# Substitutions in a minibinder against a hemerythrin-like protein

## The starting design

The starting design was a 74-residue helical minibinder directed at a hemerythrin-like domain-containing protein from Chloroflexota. All structures and binding changes were computed predictions, not measurements.

Target sequence: METVTSSAESTAVEDRVVGPLRAVRRPLHEGLMNLQAAAEAVTSAEPALAFKALDRALAFLQRTFLPACEAEEFTLFIAVDGVYGATGAVAVMRAQHQVMVEMAGDLEKVVAAAKQANDPAAFAKFLHPLLFGLYGLARGHLESEDAAYLTILDEHLSESQVGVIVDNLDRIASARRAPAR

Starting binder sequence: SKRRVILELLKNPEFRKKNESLRKKLKKLGVSMEELRDFKYEIAEKMKKNGKSLEDIFEVIIAYTYMSLKSASQ

A model of the two together, with the target as the first chain:
Amino acid sequence: METVTSSAESTAVEDRVVGPLRAVRRPLHEGLMNLQAAAEAVTSAEPALAFKALDRALAFLQRTFLPACEAEEFTLFIAVDGVYGATGAVAVMRAQHQVMVEMAGDLEKVVAAAKQANDPAAFAKFLHPLLFGLYGLARGHLESEDAAYLTILDEHLSESQVGVIVDNLDRIASARRAPAR
Amino acid sequence: SKRRVILELLKNPEFRKKNESLRKKLKKLGVSMEELRDFKYEIAEKMKKNGKSLEDIFEVIIAYTYMSLKSASQ
């Protein structure tokens, strides 16, 4: 008789080779909390704390998340297309990258205006949709990649091939990291 | 009193032109001009009380209006 476990203790098959790929992606998942924290801080009574939280969210997007997304396009997505034997298998995920880049740019502009006014709460009307929207889109994006792409790569790639992807992700993301400003 | 700073900005021909152009686009999209106006009055007066220049207030009000337009057009 087969036993069904709770979602917290699912009996999913352990990764064959993609464990290192999941591990290097953990900071992306954990860093999404910066977006939620900034969204909550915008309505706080302390503007200085809100701007610190907004700066941490922008730094995460500019120095960690978006460079990693760009690195995916030259590494992870190429491997996924290769396994499927077709171009365009990742087209939706590339489109999501473009939307997130645009939303991050919009967030930069709104934060700059809020700082010029020294009033983050006054701009919550624009900050909240961008921050919560980026959080939801980025979370769904990462979870979809984990569920679909890492799974198919685990079935078809060797340990050595995954290692190359991991190394190239780090190298490319580091090269594309926005300057600290 | 709530309108004093915005009325001062409206003496500037460049502000009038930019503000009216954006307002016309917003009206075509059906955005509530009353809520937008009330908010712009509030921000402008608060910035003036905090010692911000009319140039700073000009830039923030135009940026805010543009953000409203971009939000409504998506």
């Amino acid at each position: 008789m087969e036993t069904v476990t709770s979602s917290a203790e699912s009996t999913a098959v352990e990764d064959r080779v993609v464990g290192p790929l999941r591990a290097v992606r953990r900071p992306l998942h954990e860093g999404l909390m910066n977006l939620q924290a900034a969204a909550e801080a915008v309505t706080s009574a302390e503007p200085a704390l809100a701007f610190k939280a907004l700066d941490r969210a922008l730094a995460f997007l500019q120095r960690t998340f978006l460079p990693a997304c760009e690195a995916e396009e030259f590494t992870l997505f190429i491997a996924v297309d290769g396994v499927y034997g077709a171009t365009g298998a990742v087209a939706v995920m590339r489109a999501q990258h473009q939307v997130m880049v645009e939303m991050a740019g919009d967030l930069e502009k709104v934060v700059a205006a809020a700082k010029q006014a020294n009033d983050p709460a006054a701009f919550a009307k624009f900050l909240h949709p961008l921050l919560f929207g980026l959080y939801g889109l980025a979370r769904g994006h990462l979870e979809s990649e984990d569920a679909a792409y890492l799974t198919i790569l685990d079935e078809h790639l060797s340990e050595s091939q995954v290692g190359v992807i991991v190394d190239n992700l780090d190298r490319i993301a580091s090269a594309r990291r926005a300057p600290a400003r | 009193s709530k309108r004093r700073v915005i009325l001062e900005l409206l003496k500037n021909p460049e502000f009038r032109k930019k503000n009216e152009s954006l307002r016309k686009k917003l009206k075509k999209l059906g955005v509530s001009m009353e809520e937008l106006r009330d908010f712009k009055y509030e921000i402008a007066e608060k910035m003036k009380k905090n010692g911000k220049s009319l140039e700073d207030i000009f830039e923030v009000i135009i940026a805010y209006t543009y953000m409203s337009l971009k939000s409504a057009s998506q």

The binder sat on the target through helices 3 and 4. On helix 3, Phe39 and Ile43 rested against target Ala122, Met47 lay on target Ala117, and Lys46 formed a salt bridge with Asp119 in a target loop. On helix 4, Asp56 and Glu59 hydrogen-bonded to target Gln116, and Val60 touched target Gln116 and Ala117. Further along, Tyr64, Met67 and Ser68 together covered hydrophobic target residues Val110, Phe123 and Phe126, while Lys70 paired with target Asp106.

## The contact faces of helices 3 and 4

With Met67Arg in the binder, the complex was predicted to be far less stable than that of the starting design, the initial baseline. Met67 had lain against target Val110, Phe123 and Phe126, and the mutant could not be placed reliably. This nonpolar patch probably accommodated a charge poorly.

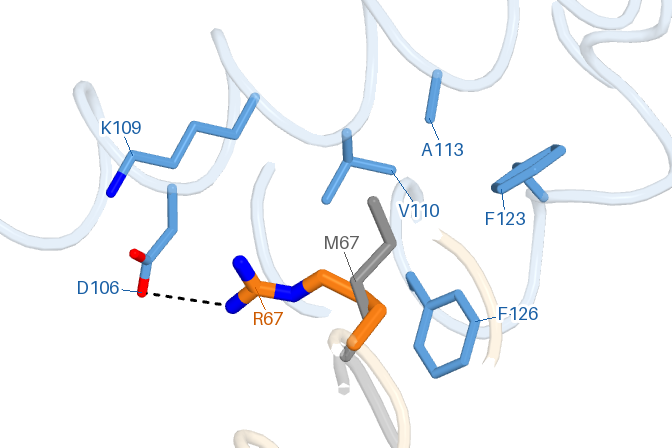
Met67Arg, with the old side chain in gray, the new one in orange, and target residues including Val110, Phe123 and Phe126 in blue. Each close-up shows one of several predicted models, with close polar atoms joined by dashes; the text follows the consensus of the predictions, so the two can differ.

Together, the Phe39Leu, Lys46Thr and Lys70Asn substitutions greatly reduced predicted affinity. No dependable binding mode emerged. The neutral replacements could not keep the lysines' salt bridges to target Asp119 and Asp106, but the contact with target Ala122 was altered too, so the contributions were not separable.

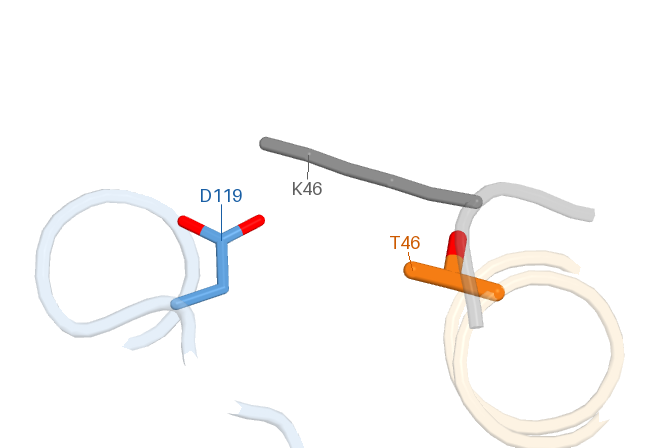
Lys46Thr beside target Asp119.

The Met47Gln, Asp56His and Tyr64Glu mutant was modelled as strongly affinity-reducing. The original residues had met target Ala117, Gln116 and the Phe123–Phe126 pair, respectively, whereas the mutant's placement was uncertain. A carboxylate facing aromatic rings was one plausible cause.

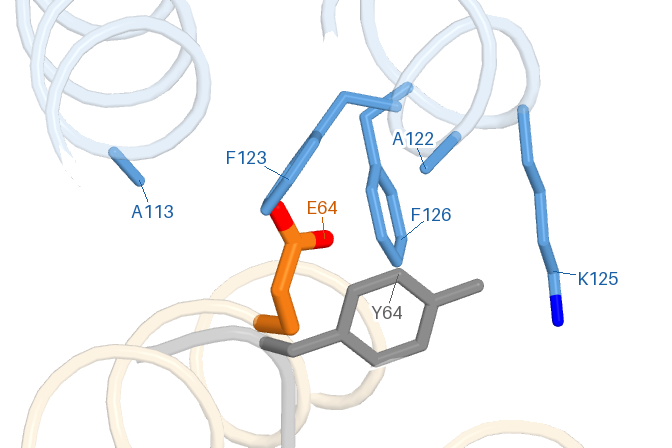
Tyr64Glu, superimposed on the baseline pose, near target Phe123, Lys125 and Phe126.

Ala63Leu was evaluated next and helped predicted binding, becoming the baseline. Alanine on helix 4 had only grazed target Ala113, whereas leucine reached target Lys109, Val110 and Ala113, apparently filling unused space along the target helix. Nearby, binder Met47 and Lys52 engaged target Gln116 as Glu59 released it. Binder Val60 exchanged target Ala117 for Ala113, and Met67 lost target Phe123.

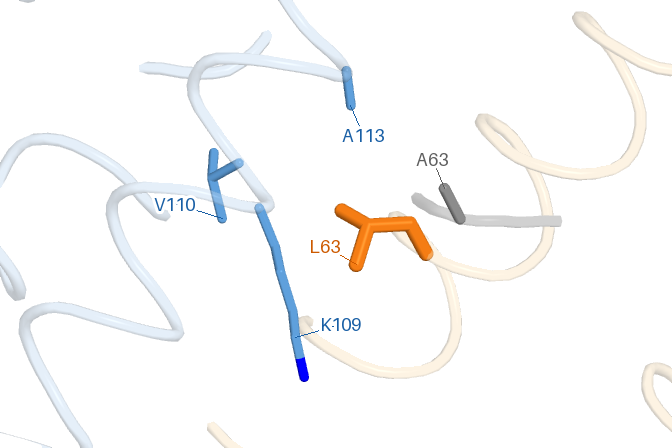
Ala63Leu with target Lys109, Val110 and Ala113.

Once this baseline acquired Met47His, Ser68Leu and Lys70Asn, the complex was expected to be much less stable. Met47 had touched target Gln116 and Ala117, Ser68 had touched target Phe126, and Lys70 had bridged target Glu102 and Asp106. Losing that charge pairing may have mattered, but without a trustworthy structure or single mutants the cause remained open.

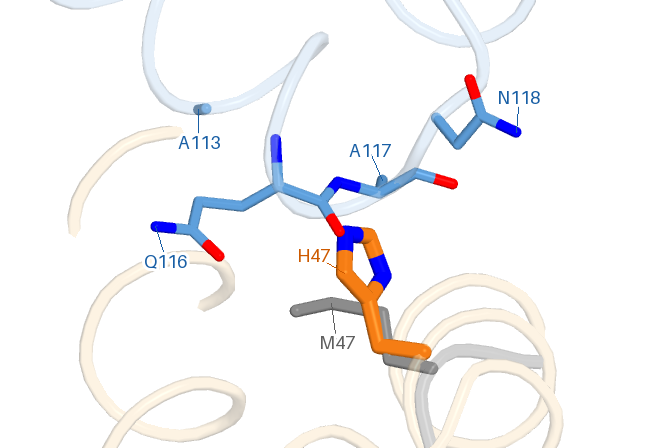
Met47His, superimposed on the baseline pose, near target Gln116 and Ala117.

## Charged positions on helix 3

The Arg37Asp substitution was roughly neutral for predicted affinity and was not retained. Neither side chain made a persistent contact with the target, which probably explained why a charge reversal was tolerated.

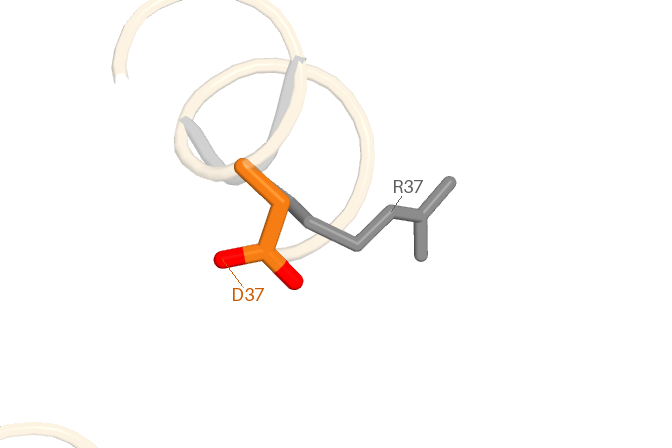
Arg37Asp, with no target residue near enough to be drawn.

Lys46Thr alone was computed to be a strongly affinity-reducing change. Lysine had lain against target Asp119 and formed a salt bridge with it, while threonine merely brushed target Ala117. Binder Val60 also lost target Phe123. The acidic target loop appeared to need a partner with both reach and positive charge.

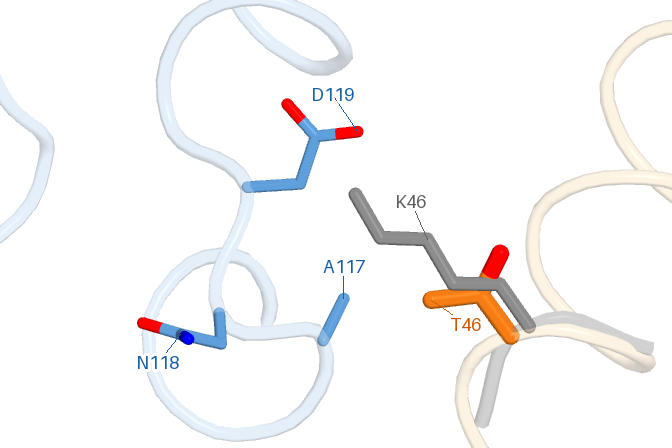
Lys46Thr with target Ala117, Asn118 and Asp119.

## The hydrophobic face of helix 4

Binding was modelled for Leu63Phe, which hurt it severely. Phenylalanine met target Lys109, Val110 and Ala113 just as leucine had, although binder Val60 lost target Ala113. These contacts did not fully explain so large a drop. Given that leucine also outperformed alanine, the site seemed to suit a medium aliphatic side chain better than a methyl group or a rigid ring.

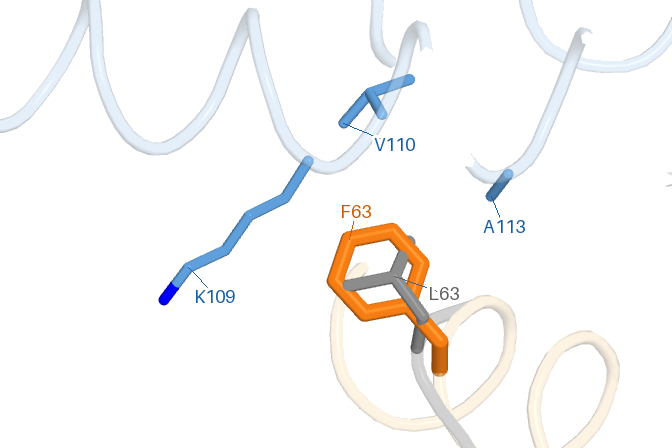
Leu63Phe with target Lys109, Val110 and Ala113.

With Tyr64Phe, the complex was predicted to be far less stable. The ring kept target Phe126 but exchanged Phe123 for Lys125. Binder Lys52, Leu63 and Lys70 also lost their respective interactions with target Gln116, Ala113 and Glu102. No hydrogen bond had been seen for the tyrosine hydroxyl, so its role was unclear, though it may have influenced how the helix was seated.

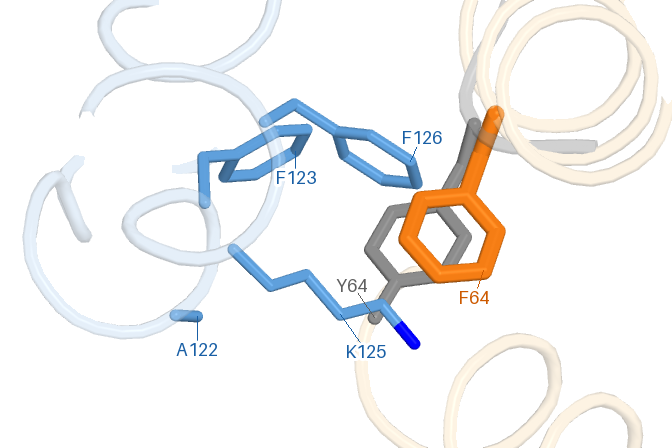
Tyr64Phe with target Ala122, Phe123, Lys125 and Phe126.

The Met67Phe substitution sharply reduced computed affinity. Phenylalanine retained methionine's contacts with target Asp106, Val110 and Phe126 and added Lys109, while binder Lys70 no longer lay as closely on target Asp106. Taken with the arginine mutant, this suggested that the position needed a side chain that was both flexible and nonpolar.

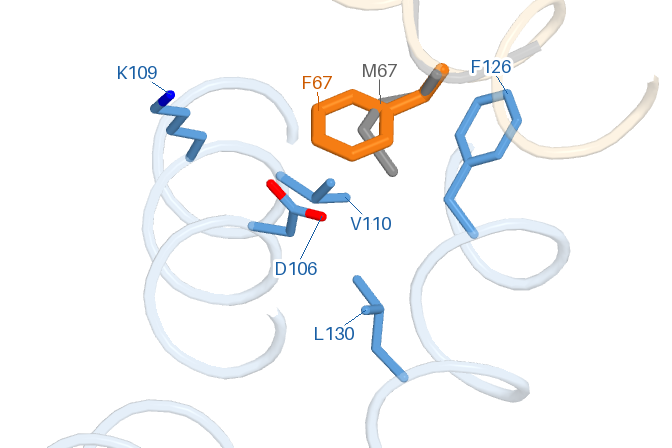
Met67Phe with target Asp106, Lys109, Val110 and Phe126.

Tyr64Arg was predicted to be a strongly affinity-reducing change. Tyrosine had rested on target Phe123 and Phe126, and no reliable arrangement was found with arginine. A charged guanidinium group was presumably a poor replacement for the ring on this surface.

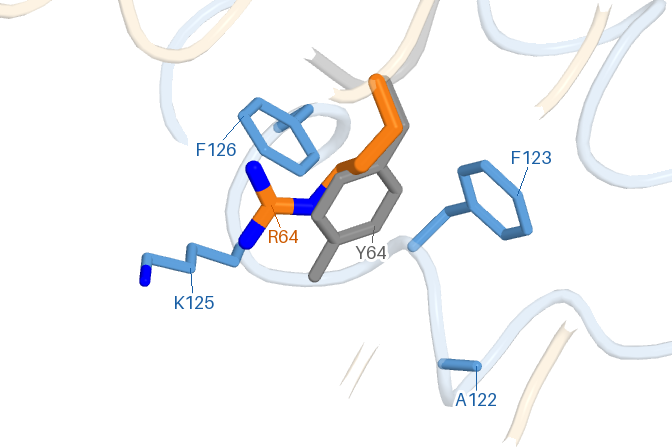
Tyr64Arg near target Phe123, Lys125 and Phe126.

## The binder loops and helix 3

Lys52Ala was evaluated and greatly hurt predicted binding. From the loop between helices 3 and 4, lysine had hydrogen-bonded to target Gln116, whereas alanine made no lasting contact. Binder Met47 also lost target Gln116, and Val60 lost target Ala113, suggesting that the hydrogen bond helped hold the neighboring side chains in place.

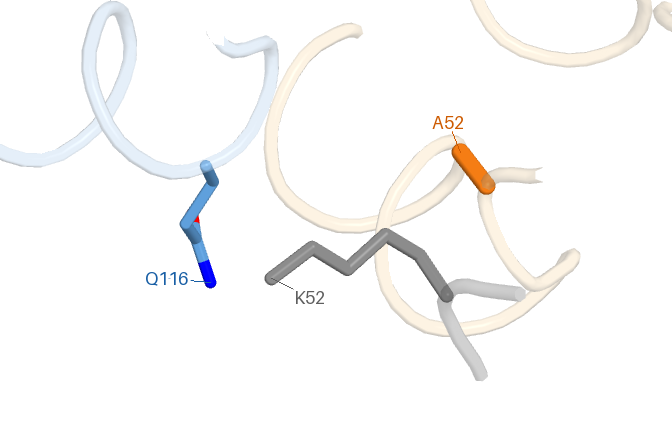
Lys52Ala beside target Gln116.

When the binder acquired Ser32Asp, Tyr41Glu and Asn50Gln, the complex was predicted to be more stable, and all three joined Leu63 in the baseline. None of the original residues had engaged the target consistently, nor did Asp32 in a loop or Glu41 on helix 3. Gln50, a methylene longer than asparagine, hydrogen-bonded from helix 3 to the backbone of target Ala117, and binder Lys52 gained a bond to the backbone of target Gln116. These bonds offered a plausible explanation, but no substitution was tested separately.

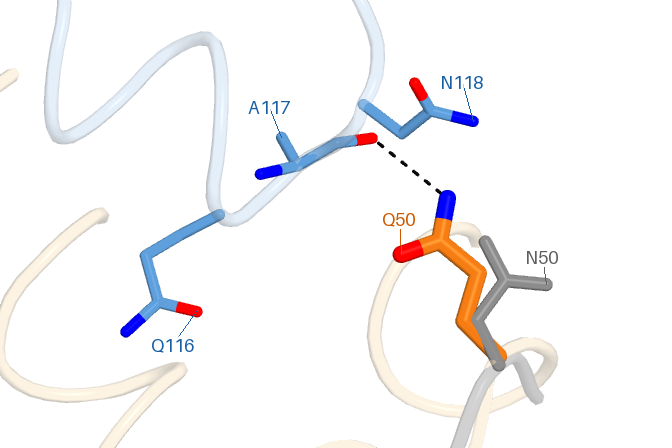
Asn50Gln with target Gln116, Ala117 and Asn118.

The Phe39Glu substitution enhanced predicted affinity and was carried into the baseline. Although Phe39 had touched target Ala122 in the starting design, it had no regular partner by this stage. Glutamate formed a salt bridge with target Lys125, apparently putting an idle position to use through charge complementarity.

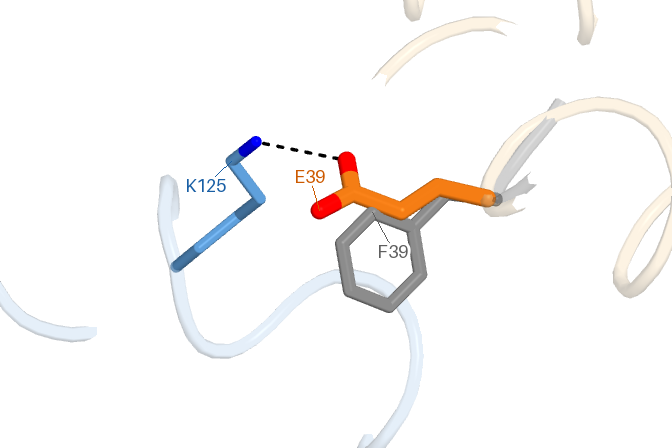
Phe39Glu beside target Lys125.

## Side chains facing target Ala113 to Phe126

Met47Trp, on helix 3, was modelled as strongly affinity-reducing. Tryptophan kept target Gln116 and Ala117 and added Ala113, and binder Lys52 and Met67 also gained contacts. However, binder Ile43 lost target Ala122 and Phe123, and Lys46 no longer lay against target Asp119. The bulky indole may have displaced the rest of the helix.

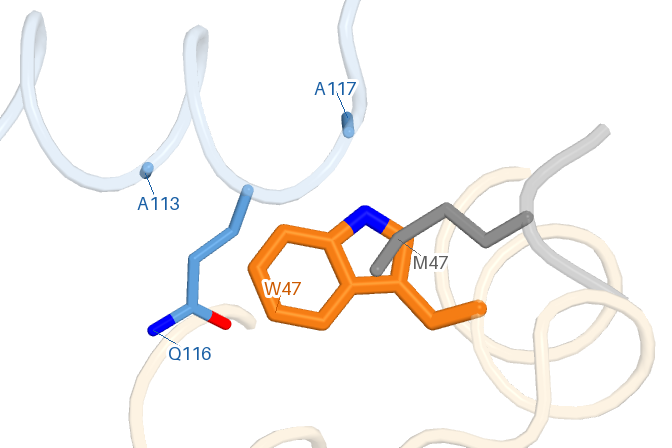
Met47Trp with target Ala113, Gln116 and Ala117.

Binding was computed for Val60Leu, which hurt it. Leucine added target Ala117 to valine's contacts with Ala113, Gln116 and Phe123. Further along helix 4, Met67 gained target Asp106, but Leu63 lost target Val110. The longer side chain possibly disturbed an already close fit.

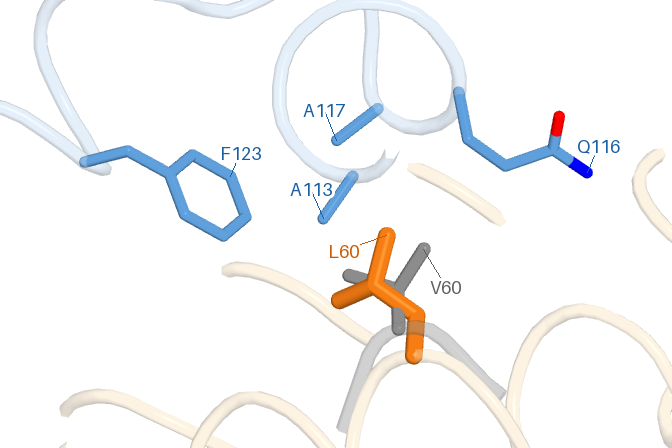
Val60Leu with target Ala113, Gln116, Ala117 and Phe123.

With Tyr64Met, the complex was expected to be less stable. Methionine kept target Phe123 and Phe126 but not Lys125. Binder Ile43 and Leu63 lost target Ala122 and Ala113, respectively, and Lys52 lost its bond to the target Gln116 backbone. As with phenylalanine, hydrophobicity alone seemed insufficient to replace tyrosine.

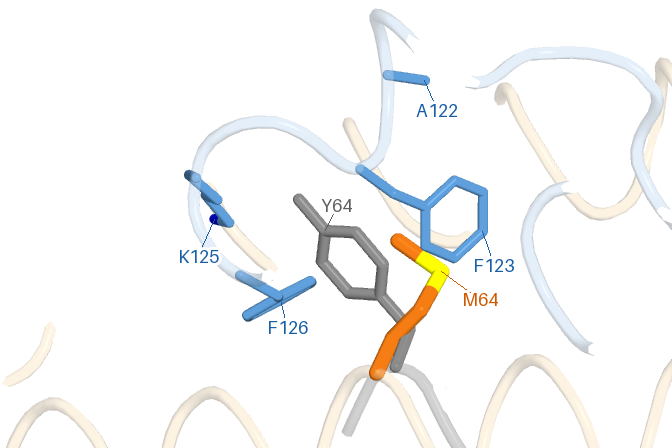
Tyr64Met with target Ala122, Phe123, Lys125 and Phe126.

## The final interface

The best design carried Ser32Asp, Phe39Glu, Tyr41Glu, Asn50Gln and Ala63Leu. It was predicted to bind far better than the starting design, and its interface was modelled with confidence.

Final binder sequence: SKRRVILELLKNPEFRKKNESLRKKLKKLGVDMEELRDEKEEIAEKMKKQGKSLEDIFEVIILYTYMSLKSASQ

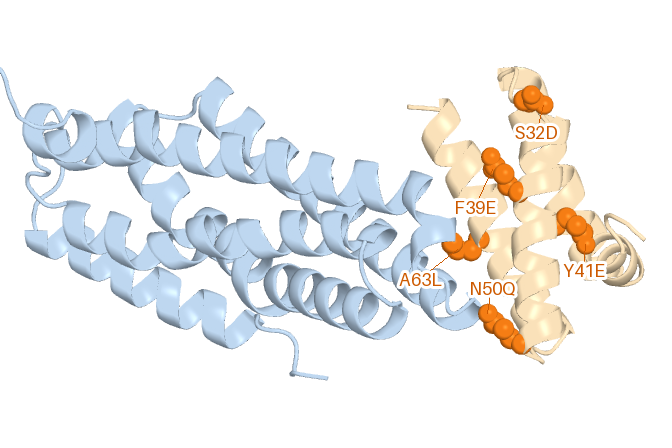
The final complex, with the target in pale blue, the binder in pale orange, and side chains that differ from the start as orange spheres.

The predictions favored a closely fitted nonpolar center over target Val110, Ala113, Ala117, Phe123 and Phe126. On the binder, this meant compact valine at 60, medium-sized leucine at 63, tyrosine at 64 and flexible methionines at 47 and 67, supported by Ile43 and Ser68. Around that center they favored complementary charges, with binder Glu39 facing target Lys125 and Lys46 facing target Asp119. Binder Lys70 paired with target Glu102 and Asp106, although it was never varied alone. Long polar side chains, Lys52 and possibly Gln50, suited the target backbone at Gln116 and Ala117.

The predictions disfavored placing charge in the nonpolar center, removing interface lysines and replacing binder Tyr64. They also disfavored bulkier residues than the final ones at binder positions 47, 60, 63 and 67, even where the larger side chain touched more of the target.